# A nanobody against a plasmid stabilization protein

The surface covered by this nanobody, on a plasmid stabilization protein from unclassified Opitutaceae, was made mostly of β-strands, with a helix alongside. It offered a pair of glutamates, a run of serines, several hydrophobic side chains and exposed backbone. All structures and binding outcomes described here were computed, and none was measured experimentally.

Target sequence: MPPGYDFSLSSKAIRSLLGASTRWRRMTMDAIEQLAGNPFAEADLKESSSEGRTYPVVVRENIIITYWVDHGARIVHVMLIEFVKD

Starting nanobody: QVQLQESGGGSVQAGGSLRLSCVASGSISSIDNIDWYRQAPGKQRELVAGIFSNGKTFYGDFVKGRFTISRDNAKNTVYLQMDSLKPEDTAVYYCAARVILPGGGAVRYWGHGTQVTVSS

The predicted pose of the binder on its target:
């Protein structure tokens, strides 16, 4: 199988990971790696930023990842990680 | 914790109007933005509109000026005014809040949804 893309994390995404439990951090990293391994998969949602741009979103259990795919650089750029609270 | 309660859904004829409300309660001072999403049967959930704590708003492309999001800070309520409704607007509408935690993490809360049905 061809190798997937690399990924990057924004400072906001890093802050979310640093604040997460070990379990949530591991699950989130697994989700990011799956996303980078299949960069052409259809996203679950779209979301706007306060700057007016629209980004694809994937949802994994209670983890929400907002990203965009740089096909030129072969990088999945993770912009925001959110955890769903009950 | 943040709780969100939607209201204002219902059935209307095409061309009609509805106003949805999302009342936030709990730890509301940490809310960064509130969005409306919608989901029709068999379709992906899609962003309709949102409003950030700084007052900036945004709208999905399909809105085309028909919907207006607004906020009443005194009531901790976000409104979605929906005008010129079309049958294609039929969906369950969900309110969602993004909250920034003291440690810098982001979390999202969802409402239970309110049904909007537009008849031709």
């Amino acid at each position: 199988m061809p190798p997937g893309y690399d990924f990057s994390l924004s400072s906001k995404a890093i802050r979310s990971l640093l604040g997460a439990s070990t379990r949530w951090r591991r699950m989130t990293m697994d989700a990011i790696e799956q996303l980078a391994g299949n960069p052409f998969a259809e996203a679950d949602l779209k979301e706007s930023s306060s700057e007016g741009r629209t980004y694809p979103v994937v949802v994994r259990e209670n983890i929400i990842i907002t990203y965009w795919v740089d096909h030129g650089a072969r990088i999945v750029h993770v912009m925001l990680i959110e955890f769903v609270k009950d | 914790q943040v709780q969100l309660q939607e209201s204002g859904g219902g059935s209307v004829q095409a061309g009609g109007s509805l106003r949805l409300s999302c009342v936030a309660s709990g730890s509301i001072s940490s809310i960064d933005n509130i969005d409306w999403y919608r989901q029709a049967p068999g379709k992906q959930r899609e962003l309709v509109a949102g409003i950030f704590s700084n007052g900036k708003t945004f709208y999905g492309d399909f809105v085309k000026g028909r919907f207006t999001i607004s906020r009443d800070n005194a009531k901790n309520t976000v409104y979605l005014q929906m005008d010129s409704l079309k049958p294609e607007d039929t969906a369950v509408y969900y309110c969602a809040a993004r909250v920034i935690l003291p440690g810098g993490g982001a979390v999202r809360y969802w409402g239970h949804g309110t049904q909007v049905t537009v008849s031709s």

Residues are numbered sequentially along each chain, without an antibody numbering scheme. The binder's third complementarity-determining loop, CDR3, lay along target residues L80 to K85 and reached the helix at S16. Its CDR2 and framework covered the target's stretch from A43 to S50. Each variant was made from, and compared with, the best design so far, called the parent sequence.

## R98V+Y109H

The predicted effect of R98V+Y109H, both in CDR3, was reduced engagement of the target. Binder R98 had formed salt bridges with target E47 and E82 and rested against L80, while binder Y109 lay on target K85. The variant could not be placed reliably, so its contacts were unknown. Valine has neither the charge nor the reach of arginine, a plausible cause, although the two mutations were not separated.

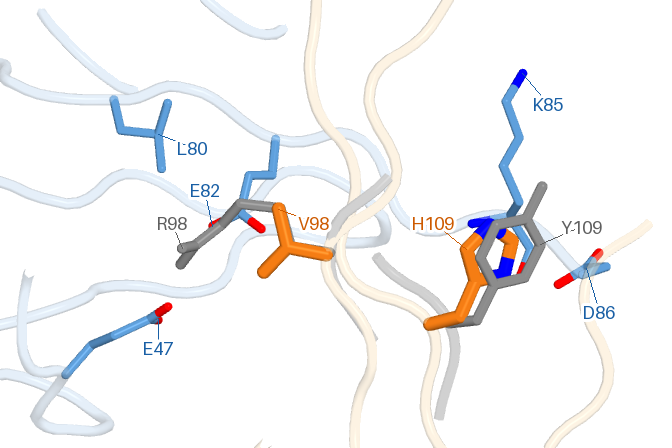
R98V+Y109H laid onto the parent's pose, with old side chains gray, new ones orange, and target E47, L80, E82 and K85 blue. Throughout, dashed lines are the polar contacts of just the one model drawn; some don't hold up in repeat predictions, and the text doesn't count them.

## G105V

G105V was a predicted improvement on the parent sequence. The CDR3 glycine had only grazed target S16, whereas valine settled against target G19 and F83. Its compact, branched side chain probably filled space between helix and strand, where the target's own glycine left room for a close approach. G105V was carried forward.

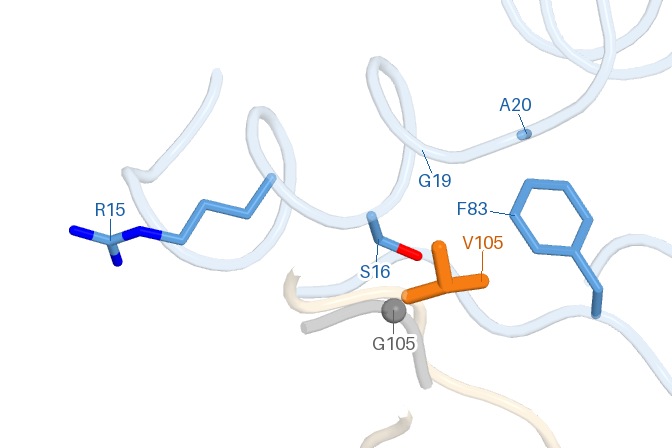
G105V beside target R15, S16, G19, A20 and F83.

## V107I

V107I yielded a binder expected to grip the target about as firmly as the parent sequence. Both side chains at this CDR3 position leaned on target K85, and the extra carbon found no new partner. In the framework, binder Q44 picked up a hydrogen bond to the backbone of target A43 and a contact with D44, without evident benefit. The parent sequence stayed as it was.

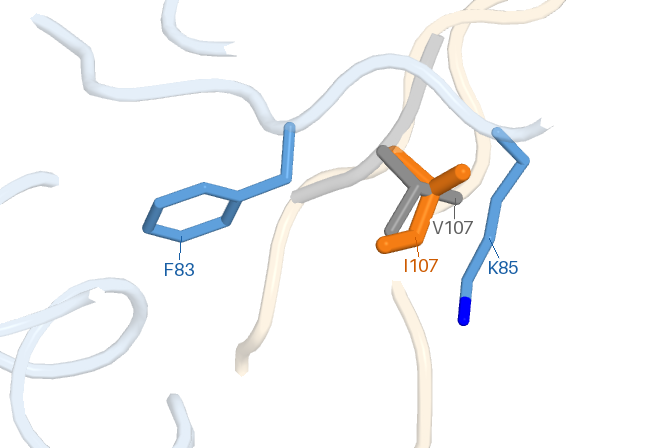
V107I beside target F83 and K85.

## R98G+R108A

Computed affinity fell sharply following R98G+R108A. Each of these CDR3 arginines had paired with target E47 and E82. Binder R108 had also touched target I64 and made backbone hydrogen bonds with F83 and K85. No dependable pose emerged for the variant, plausibly because covering two neighboring carboxylates is costly without positive charge to compensate.

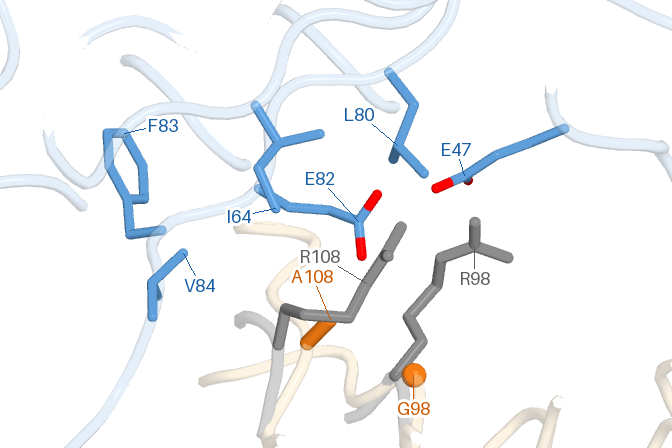
R98G+R108A laid onto the parent's pose, near target E47, I64, L80 and E82.

## G104N+V105Y

G104N+V105Y pushed predicted binding steeply downward. In CDR3, G104 had skimmed target K12, R15 and S16, and V105 had fitted against target G19 and F83. The variant's position on the target was uncertain. Two larger residues may have crowded the helix, or the loop may have needed glycine's flexibility, but neither mutation could be blamed individually.

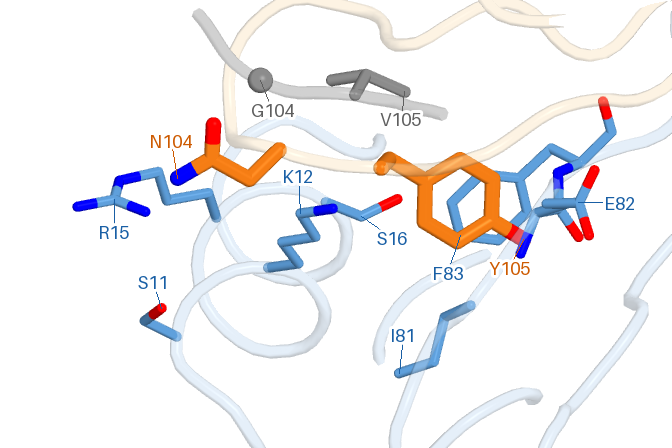
G104N+V105Y laid onto the parent's pose, near target K12, R15, S16 and F83.

## A106W+R108Q

With A106W+R108Q included, the binder was predicted to fall far short of the parent sequence. Binder A106 had sat against target E82, its backbone hydrogen-bonded to S16 and F83. Tryptophan may have been too large for so close an approach, while glutamine could not reproduce the salt bridges of binder R108. Either could explain why no convincing complex was found.

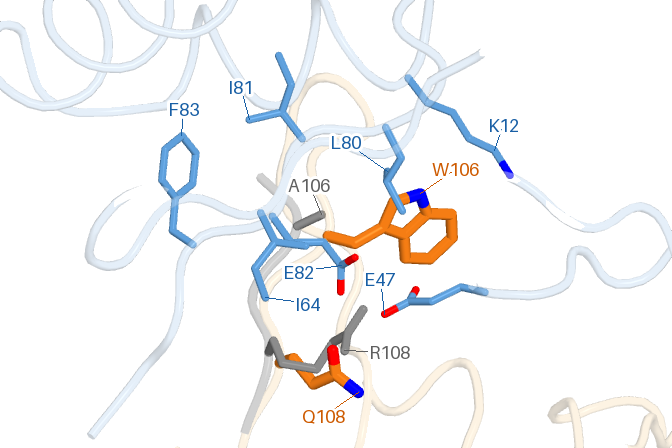
A106W+R108Q laid onto the parent's pose, near target K12, E47, E82 and F83.

## R108M

R108M greatly reduced modelled engagement of the target, leaving no trustworthy pose. Methionine retained a long, flexible side chain that could in principle have met target I64, but had no charge to offer E47 and E82. This single mutation showed that the predictions depended on binder R108, most likely through its guanidinium group.

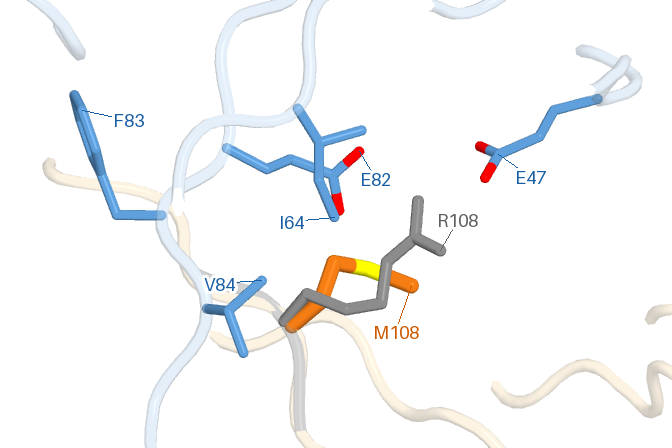
R108M laid onto the parent's pose, near target E47, I64, E82 and V84.

## F58N+V107I

F58N+V107I registered as a gain in predicted binding. In CDR2, F58 had rested on target S48. Asparagine kept that contact, added one with target G52, and hydrogen-bonded to the backbone of G52 and R53. Binder I107 lay on target K85, as valine had. In the framework, Y37 exchanged packing against target E47 for a hydrogen bond to the K46 backbone, and binder L47 gained contact with target S48.

Because V107I alone had made little difference to the same parent sequence, F58N was the likely source of the gain. A smaller, polar residue may have suited the exposed backbone there. Both mutations were carried forward.

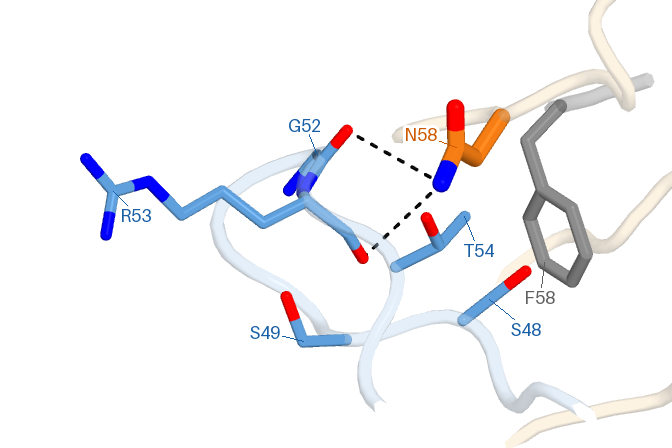
F58N beside target S48, G52, R53 and T54.

## K56R+R98K

K56R+R98K produced a binder predicted to hold the target less firmly. In CDR2, R56 preserved lysine's contact with target S50 and its hydrogen bond to that residue's backbone. Binder K98 still touched target E82 but formed neither salt bridge. Binder Y37 also lost its hydrogen bond to target K46, and binder N58 its hold on target G52. The contacts pointed toward position 98, where lysine's single amino group may have been unable to span two glutamates, though K56R was not tested alone.

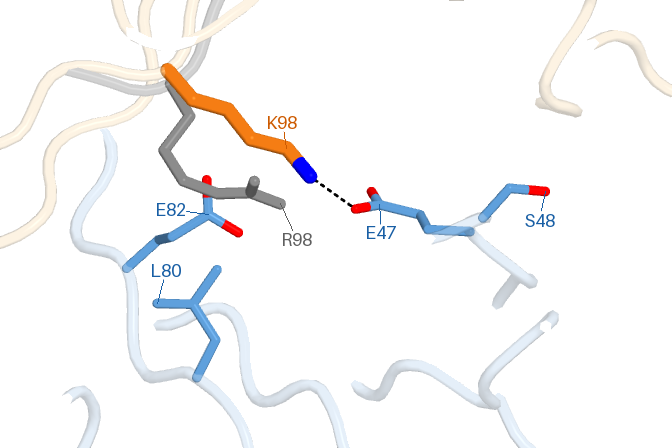
R98K beside target E47, S48, L80 and E82.

## D35S+Y109P

Predicted affinity decreased markedly after D35S+Y109P, and no reliable binding arrangement remained. In CDR1, D35 had been close to the like charge of target E47, so serine might have eased a repulsion. Proline, however, removed the ring that had lain on target K85 and constrained the backbone next to binder R108. Distortion of CDR3 was a reasonable suspicion, but the separate effect of D35S stayed unknown.

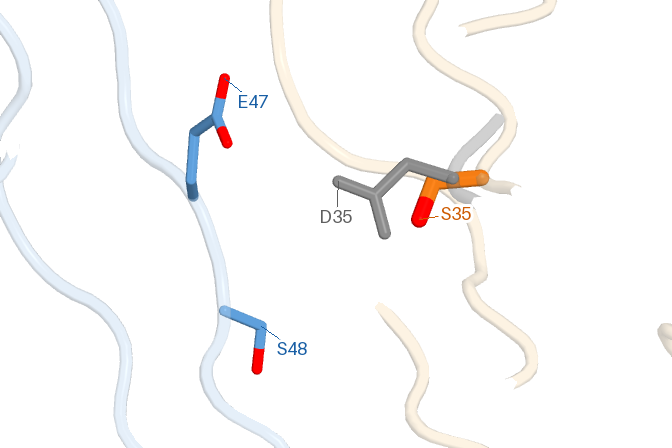
D35S beside target E47 and S48.

## F52L+G103I

F52L+G103I moved computed binding downward. The ring of F52, in CDR2, had stretched across target S48, S49 and S50, whereas leucine made no lasting contact. In CDR3, I103 merely brushed target R15, as glycine had. Binder Y37 shifted from target L45 and K46 toward E47, and binder K56 lost its hydrogen bond to target S50. Losing the flat aromatic surface seemed the likelier cause, although the pair did not isolate it.

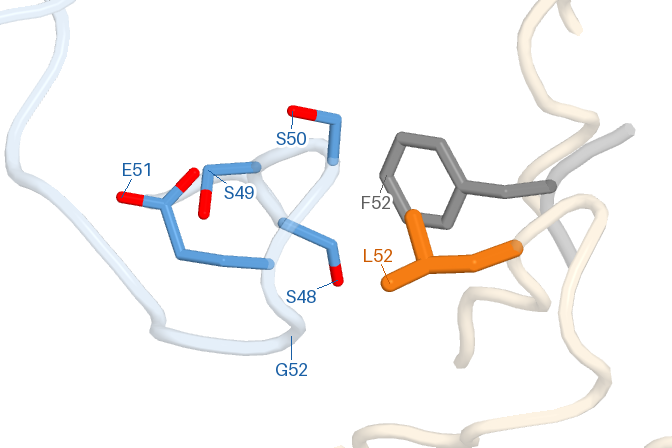
F52L beside target S48, S49, S50, E51 and G52.

## F52L+G104V

Carrying F52L+G104V, the binder was expected to underperform the parent sequence by a wide margin. Besides removing the ring over the target's serines, this pair replaced binder G104, whose backbone now hydrogen-bonded to that of target S16. The complex could not be modelled with confidence. Since F52L had cost less when paired with G103I, position 104 appeared less tolerant of a branched side chain than position 103.

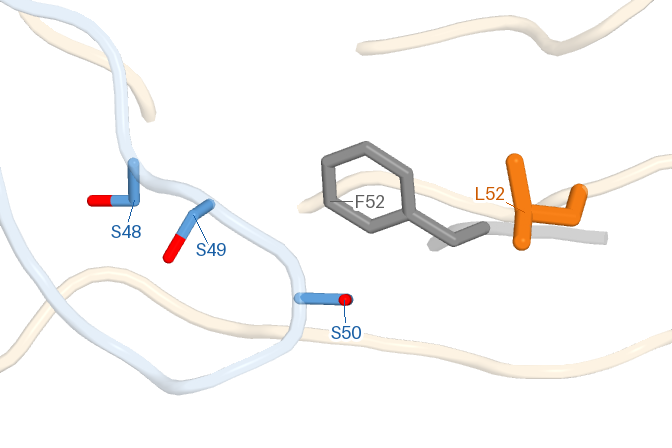
F52L beside target S48, S49 and S50.

## G104Q+R108Y

The effect of G104Q+R108Y was a large drop in predicted engagement, with no well-defined pose. Glutamine added bulk where binder G104 had approached target S16. Tyrosine might have supplied some of the packing that binder R108 made with target I64, E82 and V84, but not its salt bridges. Given the R108M result, loss of the arginine could have sufficed.

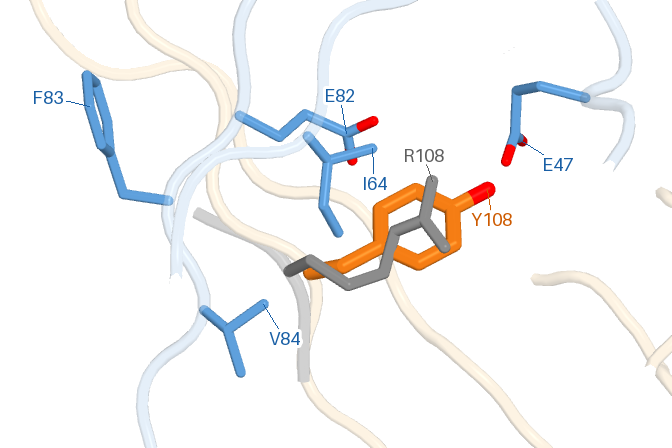
R108Y laid onto the parent's pose, near target E47, I64, E82 and V84.

## R98A

R98A was a step back in predicted binding. Alanine scarcely reached target E82, and both salt bridges and the contact with target L80 disappeared. Binder Y37 and K56 also lost their hydrogen bonds to the backbone of target K46 and S50, respectively. The arginine thus appeared to steady the interface beyond its own contacts, though replacing it here cost less than replacing R108 had.

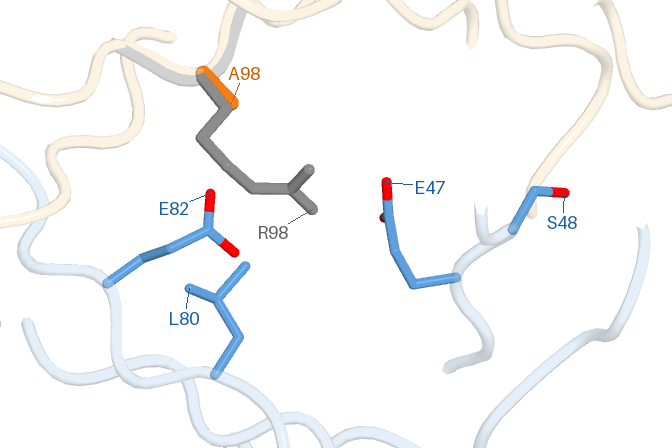
R98A beside target E47, S48, L80 and E82.

## R98I+V105L

R98I+V105L gave a binder with a far weaker modelled grip and no secure placement. Isoleucine put a hydrophobic group where arginine had paired with target E47 and E82, and leucine lengthened the side chain facing target G19 and F83. The loss exceeded that of R98A, but without new contacts the difference could not be assigned to either mutation.

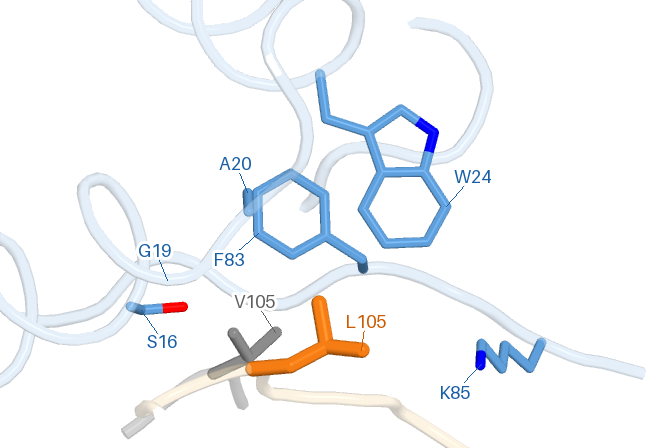
V105L laid onto the parent's pose, near target S16, G19, A20, W24 and F83.

## N58S+I107H

Predicted affinity increased following N58S+I107H. Binder S58 kept contact with target G52 but gave up asparagine's contact with S48 and its hydrogen bonds to the target backbone. Binder H107 lay on target K85, like isoleucine before it. Elsewhere, binder N33 gained a hydrogen bond to target S48 and binder L47 reached target T54, while binder K56 lost its hydrogen bond to target S50.

The contacts at the mutated positions did not explain the gain. A smaller residue at 58 may have let its neighbors settle differently, but histidine could also have contributed. Both mutations were kept.

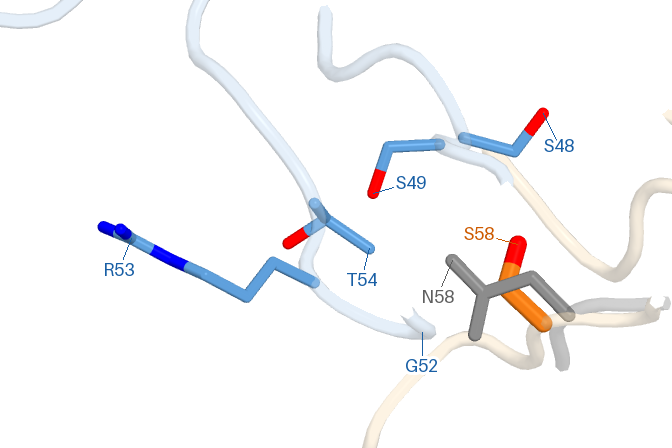
N58S beside target S48, G52, R53 and T54.

## The resulting design

The best design carried F58S+G105V+V107H relative to the start. It was predicted to bind far better than the starting nanobody, with a confidently modelled interface.

Final sequence: QVQLQESGGGSVQAGGSLRLSCVASGSISSIDNIDWYRQAPGKQRELVAGIFSNGKTSYGDFVKGRFTISRDNAKNTVYLQMDSLKPEDTAVYYCAARVILPGGVAHRYWGHGTQVTVSS

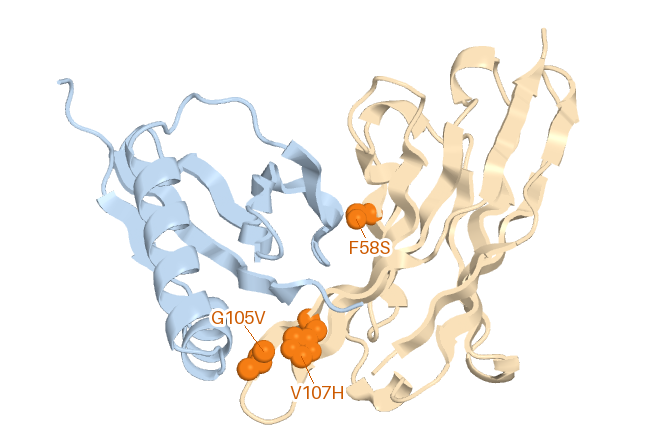
The whole final complex, with the target pale blue, the binder pale orange and the side chains that differ from the start as orange spheres.

## What this target wanted from a binder

The predictions favored arginines at binder positions 98 and 108, each bridging target E47 and E82. Every variant that replaced either fared worse, including one that kept the charge with lysine. Around this charged center, the backbone of binder A106 and R108 paired with that of target F83 and K85.

Near the helix, the predictions favored valine at binder position 105, flanked by the small G104 and A106. Position 107 was more permissive, with valine, isoleucine and histidine all resting on target K85. Over the target's serine-rich stretch, the preferred arrangement was an aromatic ring at binder position 52 and a small polar residue at 58, supported by hydrogen bonds from binder N33, D35 and Y37.

The clearest thing to avoid was losing either arginine. The predictions also disfavored variants with a side chain at 104, a residue larger than valine at 105, tryptophan at 106, proline at 109 or leucine at 52. These cautions were less certain, because each of those mutations was seen only alongside another.